# A minibinder on the surface of a C39 family peptidase

The surface covered by this binder belongs to a C39 family peptidase from Chloroflexota and is built mostly of loops. One stretch presents aromatic rings beside a run of glycine and alanines, while another region mixes acidic side chains with a tryptophan and a tyrosine. None of the binders described here has been made or tested, and all structures and binding effects are computed predictions.

The target sequence, which may be one domain of the protein: MTLLNVLHWKQRQPADCLAACSAMVLQYLQVPFQYETLVELLETKFYGAAFSKIRKLETLGLHVSVGDWGGVQTLAQHLPTGLPILANVNTKELPYWNREASHVVLVIGLEANSIVVHDPAFDEMPKYIALQEFLLAWDEQYQQYGVIGLDQIEG

The starting minibinder, 65 residues long: SEESEEERKEKKRKEIREELKKVFAEAKAEGLDLSKFDMEDIFATIIDNGGINFYDLFEELKKLQ

Predicted starting complex, target first:
């Protein structure tokens, strides 16, 4: 059971979910940023930003991992090390959504049968999602995940 | 099912691509000027994400005319 102390950040536009999740991680890692710079760096457009664009955060000196086909073991691997996970999900499988969209949430916790996320589209409280529902939502979007950490090259 | 994860991904990407072609064909047929948009980037972004985020793409293209 892991729950990271990540402060919520609400997206400013419907297309900004990747930037908002990135902002939450950078704030959590105590990396200075300006939100507008993140939006631009991720090449955010009115139709969104490609999930793979989180690799652009490497230009800020961060370590970025992006993959497909994540799973519970991916979450269990990273959360205990203090790293939240960005996840690309389809909101049709999320009980608190009322429309279908491709969307990015930030996984901040894993309990026995629940995933805890910050959803940048909603108010500040974290969302508790049944593990089964989260996995279905995640499967719809290639189980894409991203992990942003500090540069590991320091001696 | 017996489909591999790579096969499922490629099948979904093809489906999204065909749907986007239909949306753009309908937009052109209705007289929308698509020349001011980076259509290759729109395709790549939506396909990479497995679908459209919050927008009905056709309605957003109409608003931006």
């Amino acid at each position: 059971m892991t729950l990271l102390n990540v402060l919520h950040w609400k997206q400013r536009q419907p297309a900004d979910c990747l930037a908002a999740c990135s902002a939450m991680v950078l704030q959590y890692l105590q990396v200075p940023f300006q939100y507008e710079t993140l939006v631009e760096l991720l090449e955010t457009k009115f139709y969104g930003a490609a999930f793979s664009k989180i690799r652009k955060l490497e230009t800020l000196g961060l370590h970025v991992s992006v993959g497909d086909w994540g799973g519970v073991q991916t979450l269990a691997q990273h959360l205990p090390t203090g790293l939240p996970i960005l996840a690309n999900v389809n909101t049709k499988e999320l009980p608190y959504w009322n429309r279908e969209a491709s969307h990015v949430v930030l996984v901040i916790g894993l309990e026995a049968n629940s995933i805890v996320v910050h959803d940048p589209a909603f108010d500040e409280m974290p969302k508790y999602i049944a593990l089964q529902e989260f996995l279905l939502a995640w499967d719809e979007q290639y189980q894409q995940y991203g992990v942003i950490g500090l540069d590991q090259i320091e001696g | 099912s017996e489909e591999s994860e790579e096969e499922r991904k490629e099948k979904k990407r093809k489906e999204i691509r065909e749907e986007l072609k239909k949306v753009f064909a309908e937009a052109k047929a209705e007289g929308l000027d698509l020349s001011k948009f980076d259509m290759e980037d729109i395709f790549a972004t939506i396909i990479d994400n497995g679908g459209i985020n919050f927008y009905d793409l056709f309605e957003e293209l109409k608003k931006l005319q």

The binder's first helix lies against target D68, W69 and D139 to Y142. Its second helix meets target Y47 to F51, the loop that follows passes target S102, and its third helix rests on target F46. Each candidate is made from the best design so far and compared with it.

## 1. S4T and I47A

Binder S4, in the opening loop, has no lasting target contact, and I47 in helix 2 hydrogen-bonds to target Y142 through its backbone. The S4T/I47A variant shows improved predicted binding, and both replacements are carried forward. T4 remains unengaged and A47 keeps the backbone bond, so the contacts do not explain the gain.

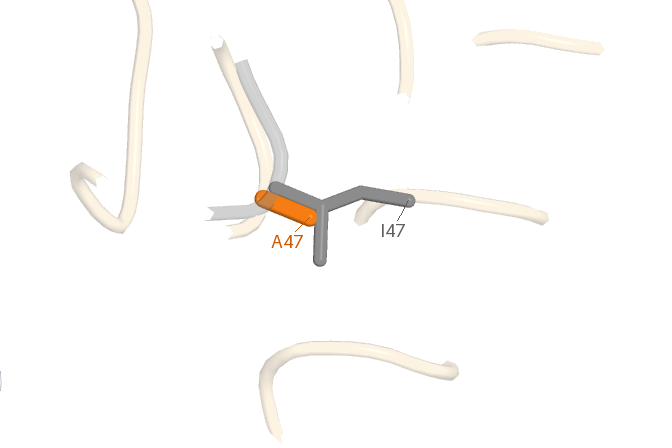
I47A is shown with the old side chain gray and the new one orange; target residues, blue in close-ups, are too distant to appear here. The close-ups each come from a single predicted structure, whose polar contacts are dashed; the text counts only contacts that most of the models share.

## 2. K9R, G50A and L61P

Binder K9 in helix 1 forms a salt bridge with target D68 and lies against W69 and Y142. The backbone of loop residue G50 bonds to target Q141, and L61 in helix 3 touches target F46. According to the model, these replacements likely diminish binding greatly. No reliable bound arrangement emerges. Proline may break the helix, or alanine may strain the loop, but the effects cannot be separated.

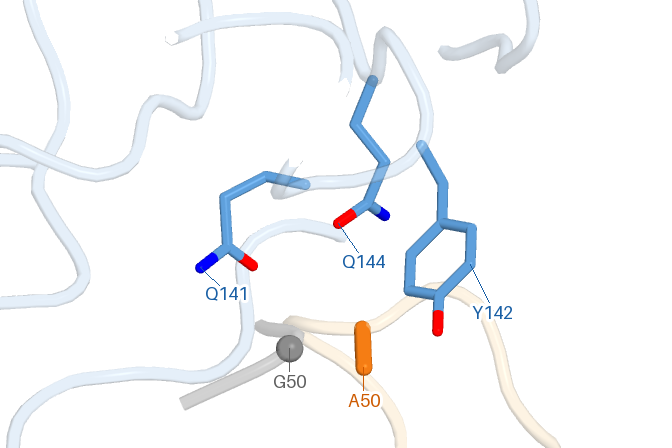
G50A is shown with target Q141, Y142 and Q144.

## 3. Y55W

Binder Y55, in helix 3, leans on target R99. If Y55W is engineered into this binder, the target is expected to find it a looser partner. The tryptophan makes no steady contact, which suggests that the larger ring cannot settle against the arginine as tyrosine does.

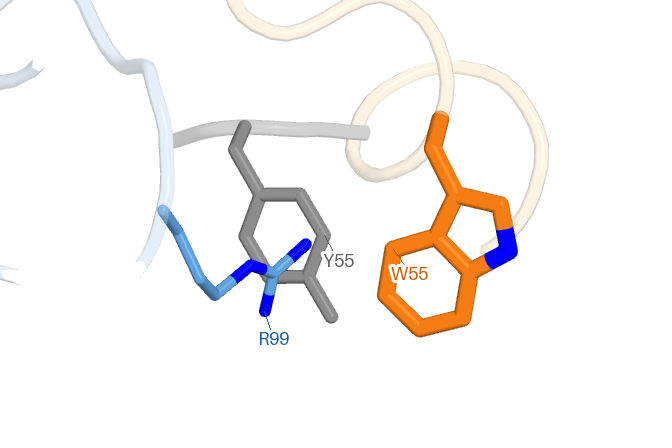
Y55W appears beside target R99, with the old binder laid onto the new pose.

## 4. T45F and N53L

Binder T45 in helix 2 nestles against target Y47, A49 and A50, while loop residue N53 only grazes the target, including P14 and A101. The double variant shows sharply reduced binding in the prediction. F45 extends its reach to target K45 and G48, and L53 rests on P14 and A101, yet hydrogen bonds to target Y47, Q141 and Y142 disappear. The added bulk may lever other parts of the interface apart.

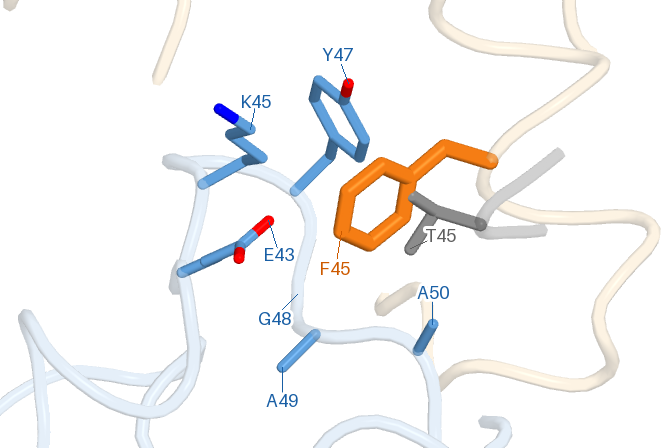
T45F is shown with target K45 and Y47 to A50.

## 5. D38E, D48E and I52V

Binder D48 in helix 2 touches target A50, hydrogen-bonds to the backbone of F51 and S52, and bonds through its own backbone to Q144. In the binder's loops, D38 skims target Y47 and I52 pairs backbone to backbone with target S102. From what the model says, this combination likely enhances binding, and all three replacements are kept.

E48 retains the aspartate's contacts and adds a hydrogen bond to the target's S52 side chain, plausibly through its longer reach. E38 and V52 make little or no contact. Elsewhere, binder E5, G51 and N53 gain bonds to target W69, S102 and E100 respectively, while binder D41 loses its bond to Y47. E48 is an attractive explanation, but this candidate does not isolate it.

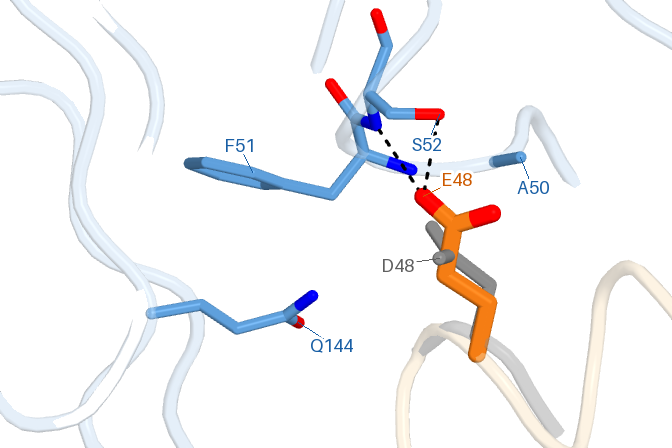
D48E is shown with target A50, F51, S52 and Q144.

## 6. K9L, F37L and G51N

Binder K9 pairs with target D68 and touches W69 and Y142. In the loops, F37 lies against target F46, and the G51 backbone bonds to target S102. With these replacements, the target is predicted to find the binder a far looser partner. L37 still meets F46 and N51 bonds to target E100 and Q141, but L9 keeps only Y142, and hydrogen bonds from binder E5, K12 and E48 drop out. The lost salt bridge and a reshaped loop may both contribute.

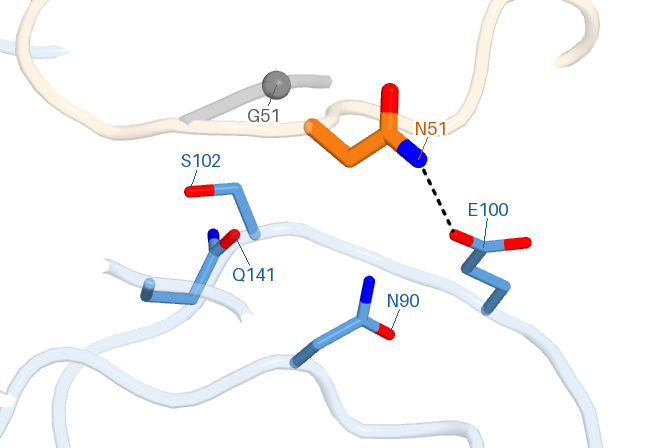
G51N is shown with target N90, E100, S102 and Q141.

## 7. D56E and E60Q

In helix 3, binder D56 forms a salt bridge with target R99, and E60 rests on target F46. The D56E/E60Q variant shows essentially unchanged predicted binding and is not carried forward. Both contacts survive, suggesting that either acid can reach the arginine and that packing at position 60 needs no charge.

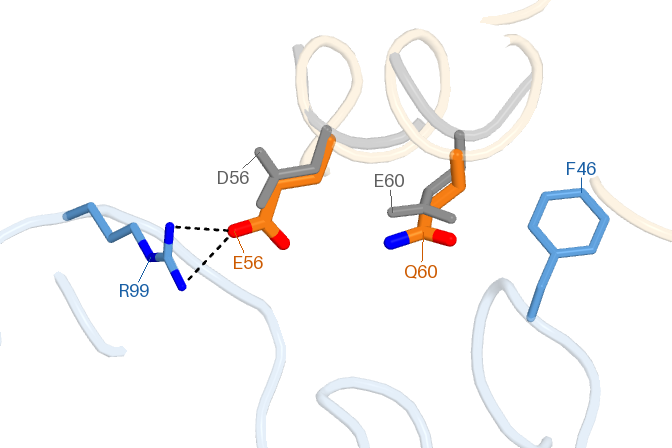
E60Q and D56E are shown with target F46 and R99.

## 8. T45I and E48K

Binder T45 sits against target Y47, A49 and A50, and E48 hydrogen-bonds to target F51, S52 and Q144. The model indicates that this pair likely weakens binding severely, and it cannot place the binder with confidence. Lysine cannot accept hydrogen bonds as a carboxylate does, which is a plausible cause, though the bulkier isoleucine may also matter.

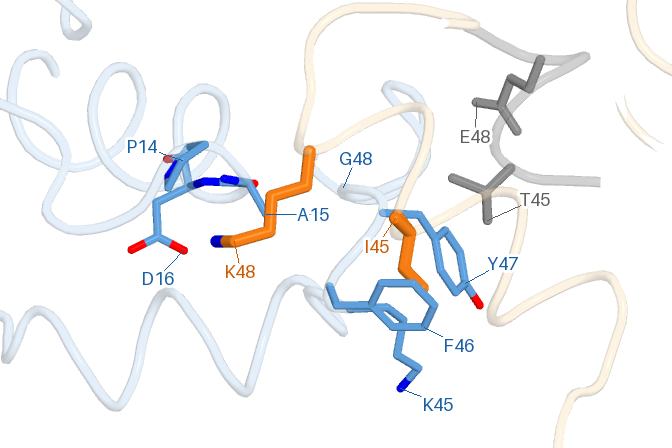
E48K and T45I are laid onto the earlier design's pose, near target P14 to D16 and K45 to G48.

## 9. R8M, E48D and G50N

Binder R8 in helix 1 holds target D139 by a salt bridge and a bond to its backbone. E48 bonds to target F51 and S52, and G50 brushes target Q141 and Y142. Given these replacements, the target is expected to find the binder a much looser partner. The complex is too uncertain for contacts to be read. Since earlier designs accommodate aspartate at 48, suspicion falls more on the loss of arginine or glycine.

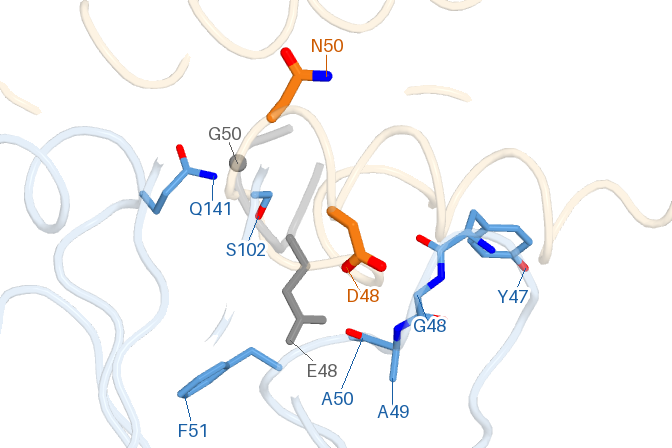
E48D and G50N are laid onto the earlier design's pose, with target Y47 to F51, S102 and Q141.

## 10. R8Y, K12R and N49A

In helix 1, binder R8 pairs with target D139, while K12 pairs with target E140, bonds to Q141 and touches Y142. N49 in helix 2 hydrogen-bonds to the backbone of target A49 and F51, and its own backbone bonds to N88, S102 and Q141. This variant shows greatly reduced computed binding.

The binder shifts. Y8 rests on target Y142, R12 scarcely reaches the target, and the new alanine touches only target Q141. Binder E48 also loses its bonds to the F51 and S52 backbone. Removing polar anchors from two helices at once probably lets the binder slide.

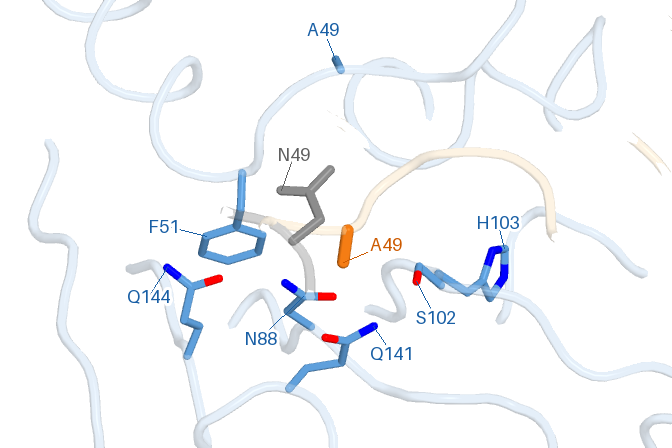
N49A is shown with target A49, F51, N88, S102 and Q141.

## 11. N53H

Binder N53, in the loop before helix 3, hydrogen-bonds to the backbone of target E100. By the model's account, N53H likely diminishes binding. Histidine loses that bond and only skims target Y47, G48, A101 and S102. Its ring apparently cannot put a donor where the smaller amide does.

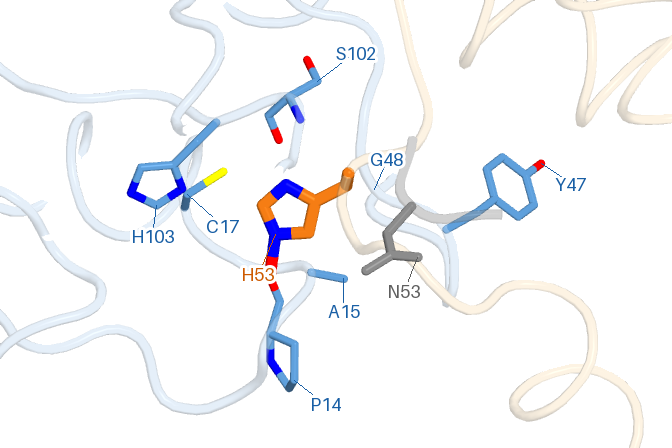
N53H appears near target Y47, G48 and S102, with the old binder laid onto the new pose.

## 12. T45F, E48W and N49Q

All three of these helix 2 residues touch target A50, and binder E48 and N49 also bond to the target backbone around it. If all three are replaced, the target is predicted to find the binder a far looser partner. No dependable pose results. Every side chain grows, so crowding and broken hydrogen bonds are both reasonable suspects.

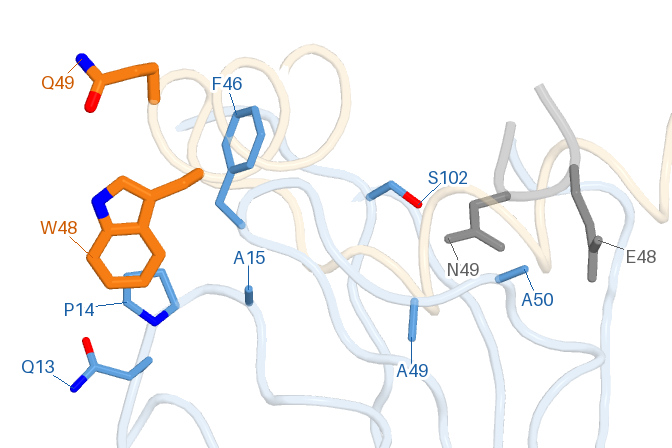
E48W and N49Q are laid onto the earlier design's pose, near target Q13 to A15, F46, A49, A50 and S102.

## 13. R8W and D41Y

Binder R8 is paired with target D139, and D41 in helix 2 lightly touches target Y47. The R8W/D41Y variant shows a steep fall in predicted binding, and its placement on the target is unresolved. Tryptophan cannot replace the salt bridge, and tyrosine might crowd Y47, so either could be responsible.

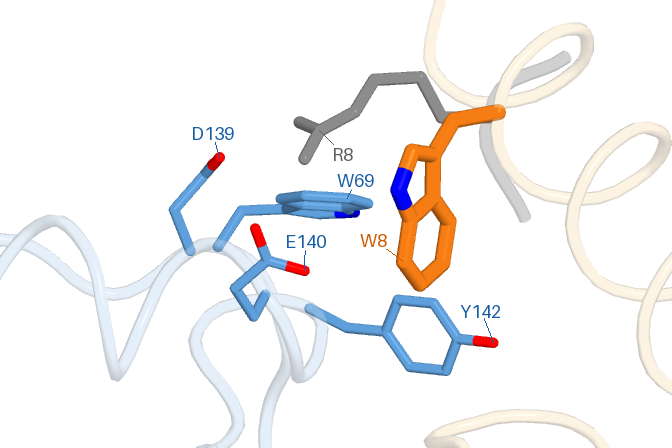
R8W is laid onto the earlier design's pose, with target W69, D139, E140 and Y142.

## 14. R8E and K12L

Binder R8 and K12 form salt bridges with target D139 and E140 respectively. From what the model says, replacing both likely diminishes binding greatly. It finds no convincing complex. The probable reason is electrostatic, since helix 1 loses positive charges and now presents an acid to an acidic surface.

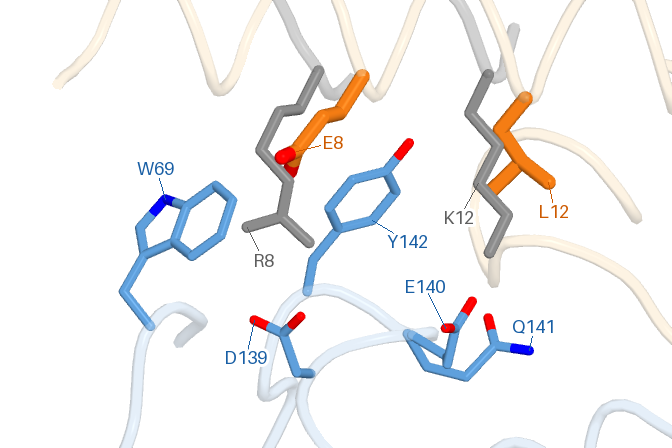
K12L and R8E are shown with target W69 and D139 to Y142.

## 15. E48L and L64I

Binder E48 bonds to target F51, S52 and Q144, and L64, late in helix 3, touches target F46. With this pair engineered in, the target is expected to find the binder a much looser partner. The model settles on no trustworthy arrangement. Leucine's side chain cannot form hydrogen bonds, so E48L seems a likelier cause than the more conservative L64I.

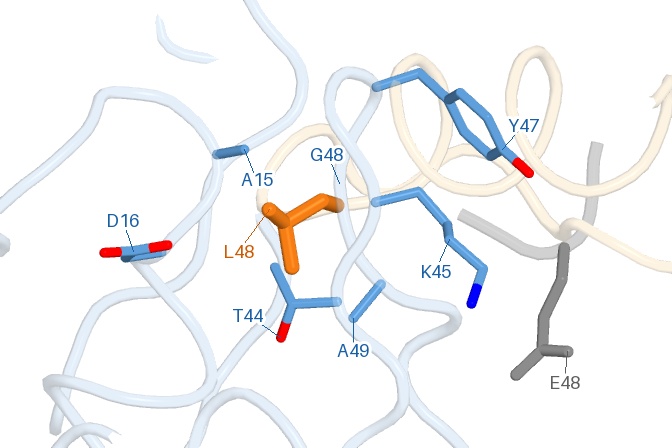
E48L is laid onto the earlier design's pose, near target A15, D16, T44, K45 and Y47 to A49.

## 16. E5K

Binder E5, early in helix 1, lies against target W69 and hydrogen-bonds to it. The E5K variant shows improved predicted binding and becomes the best design so far. Lysine keeps the packing but loses the hydrogen bond, so direct contacts do not account for the gain. A positive charge may better suit a region containing target D68, D139 and E140, even without a salt bridge of its own.

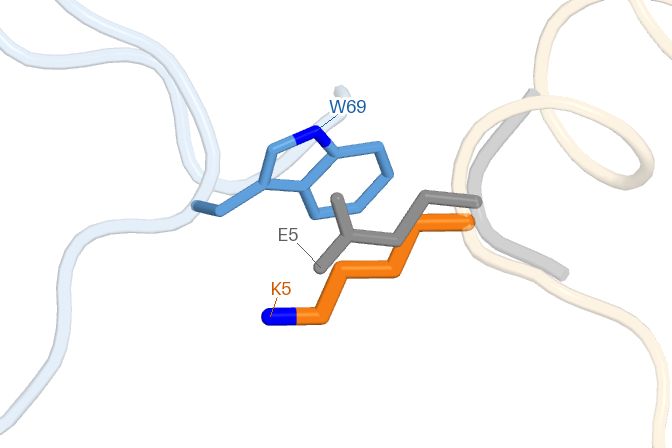
E5K is shown with target W69.

## 17. R8H

Binder R8 still forms its salt bridge with target D139. The model suggests that R8H likely weakens binding. Histidine, shorter and mostly uncharged, lies against target Y142 instead. This lone replacement supports the inference that losing the salt bridge also costs the candidates with methionine, tyrosine, tryptophan or glutamate here.

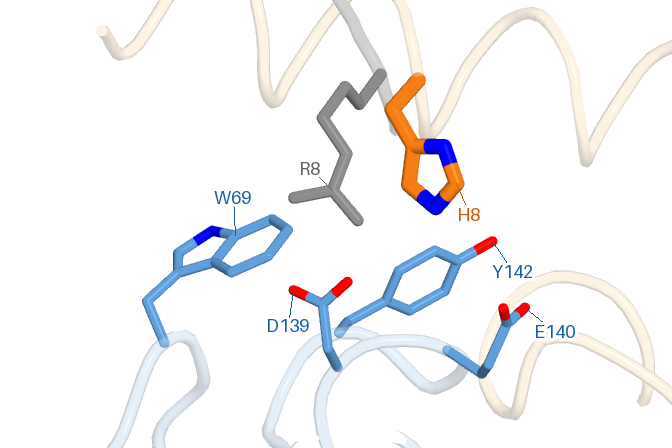
R8H is shown with target W69, D139, E140 and Y142.

## 18. E48R and L61F

Binder E48 touches target A50 and bonds to F51, S52 and Q144, while L61 rests on target F46. If both are replaced, the target is predicted to find the binder a far looser partner. F61 still meets F46, but R48 keeps only its backbone bond to Q144, and binder K12 and N49 lose their bonds to target Q141. As with lysine, tryptophan and leucine at 48, the missing carboxylate is the likely problem, although none of these is tried alone.

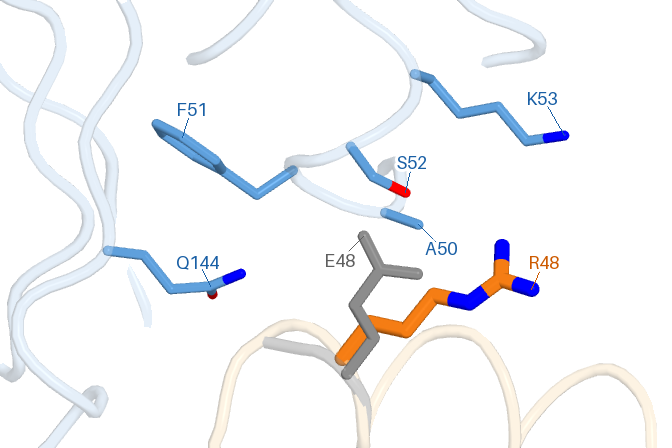
E48R is shown with target A50 to K53 and Q144.

## 19. N49I

Binder N49 bonds to the backbone of target A49 and F51, touches A50, and reaches N88 and Q141 through its own backbone. The N49I variant shows greatly reduced modelled binding. Isoleucine lies against target Y47, G48 and A49 with none of those bonds. Binder T45 leaves target A49 and A50, and binder K12 loses its salt bridge to E140. The asparagine amide appears to hold the wider interface in register, which nonpolar packing does not achieve.

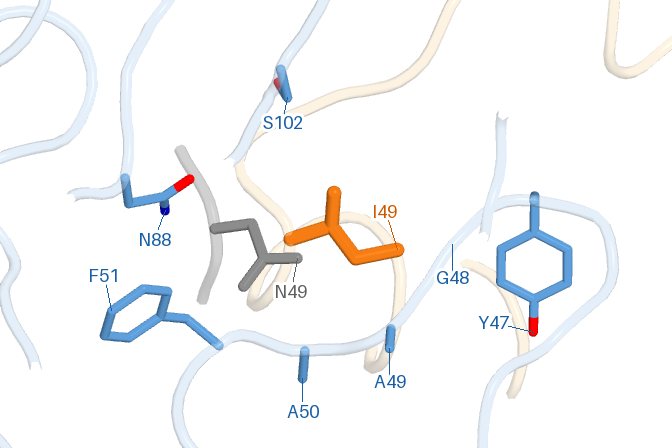
N49I is shown with target Y47 to F51, N88 and S102.

## The final design and what the target favors

The best design overall is candidate 16, which carries S4T, E5K, D38E, I47A, D48E and I52V. It is predicted to bind far better than the starting design, and its interface is modelled with confidence.

The final sequence: SEETKEERKEKKRKEIREELKKVFAEAKAEGLDLSKFEMEDIFATIAENGGVNFYDLFEELKKLQ

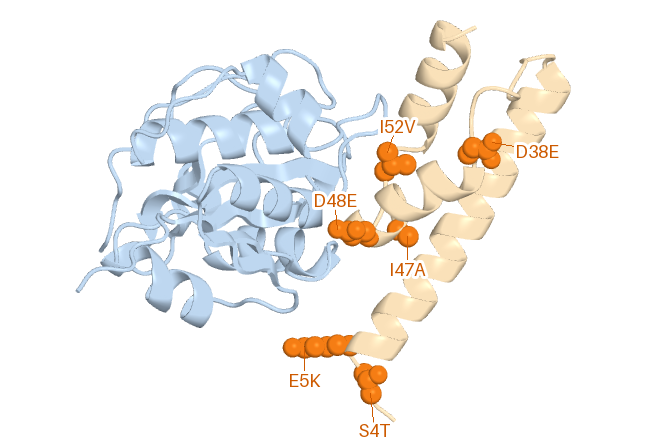
The final complex is shown with the target pale blue, the binder pale orange and the side chains that differ from the start as orange spheres.

The predictions favor a closely fitted polar center on binder helix 2. Position 49 calls for asparagine, which bonds to the backbone of target A49 and F51. Position 48 calls for a carboxylate facing target F51 and S52, with glutamate in the best design. Beside them, the favored designs keep a compact threonine at 45, glycines at 50 and 51, and an asparagine at 53 that reaches the backbone of target E100.

Along helix 1, the predictions favor positive charge: R8 for target D139, K9 for D68, K12 for E140, and lysine at 5 against W69. Binder F37, L57, L61 and L64 provide nonpolar cover for target F46, although no candidate isolates their contribution. Target R99 is served by tyrosine at binder position 55 and either acid at 56.

The changes to avoid, on these predictions, are removing positive charge from helix 1, putting hydrophobic or basic residues at 48, giving up the asparagine at 49, and adding bulk at 45, 55 or the loop between them. On this surface, new nonpolar contacts do not appear to repay the loss of well-placed hydrogen bonds and salt bridges.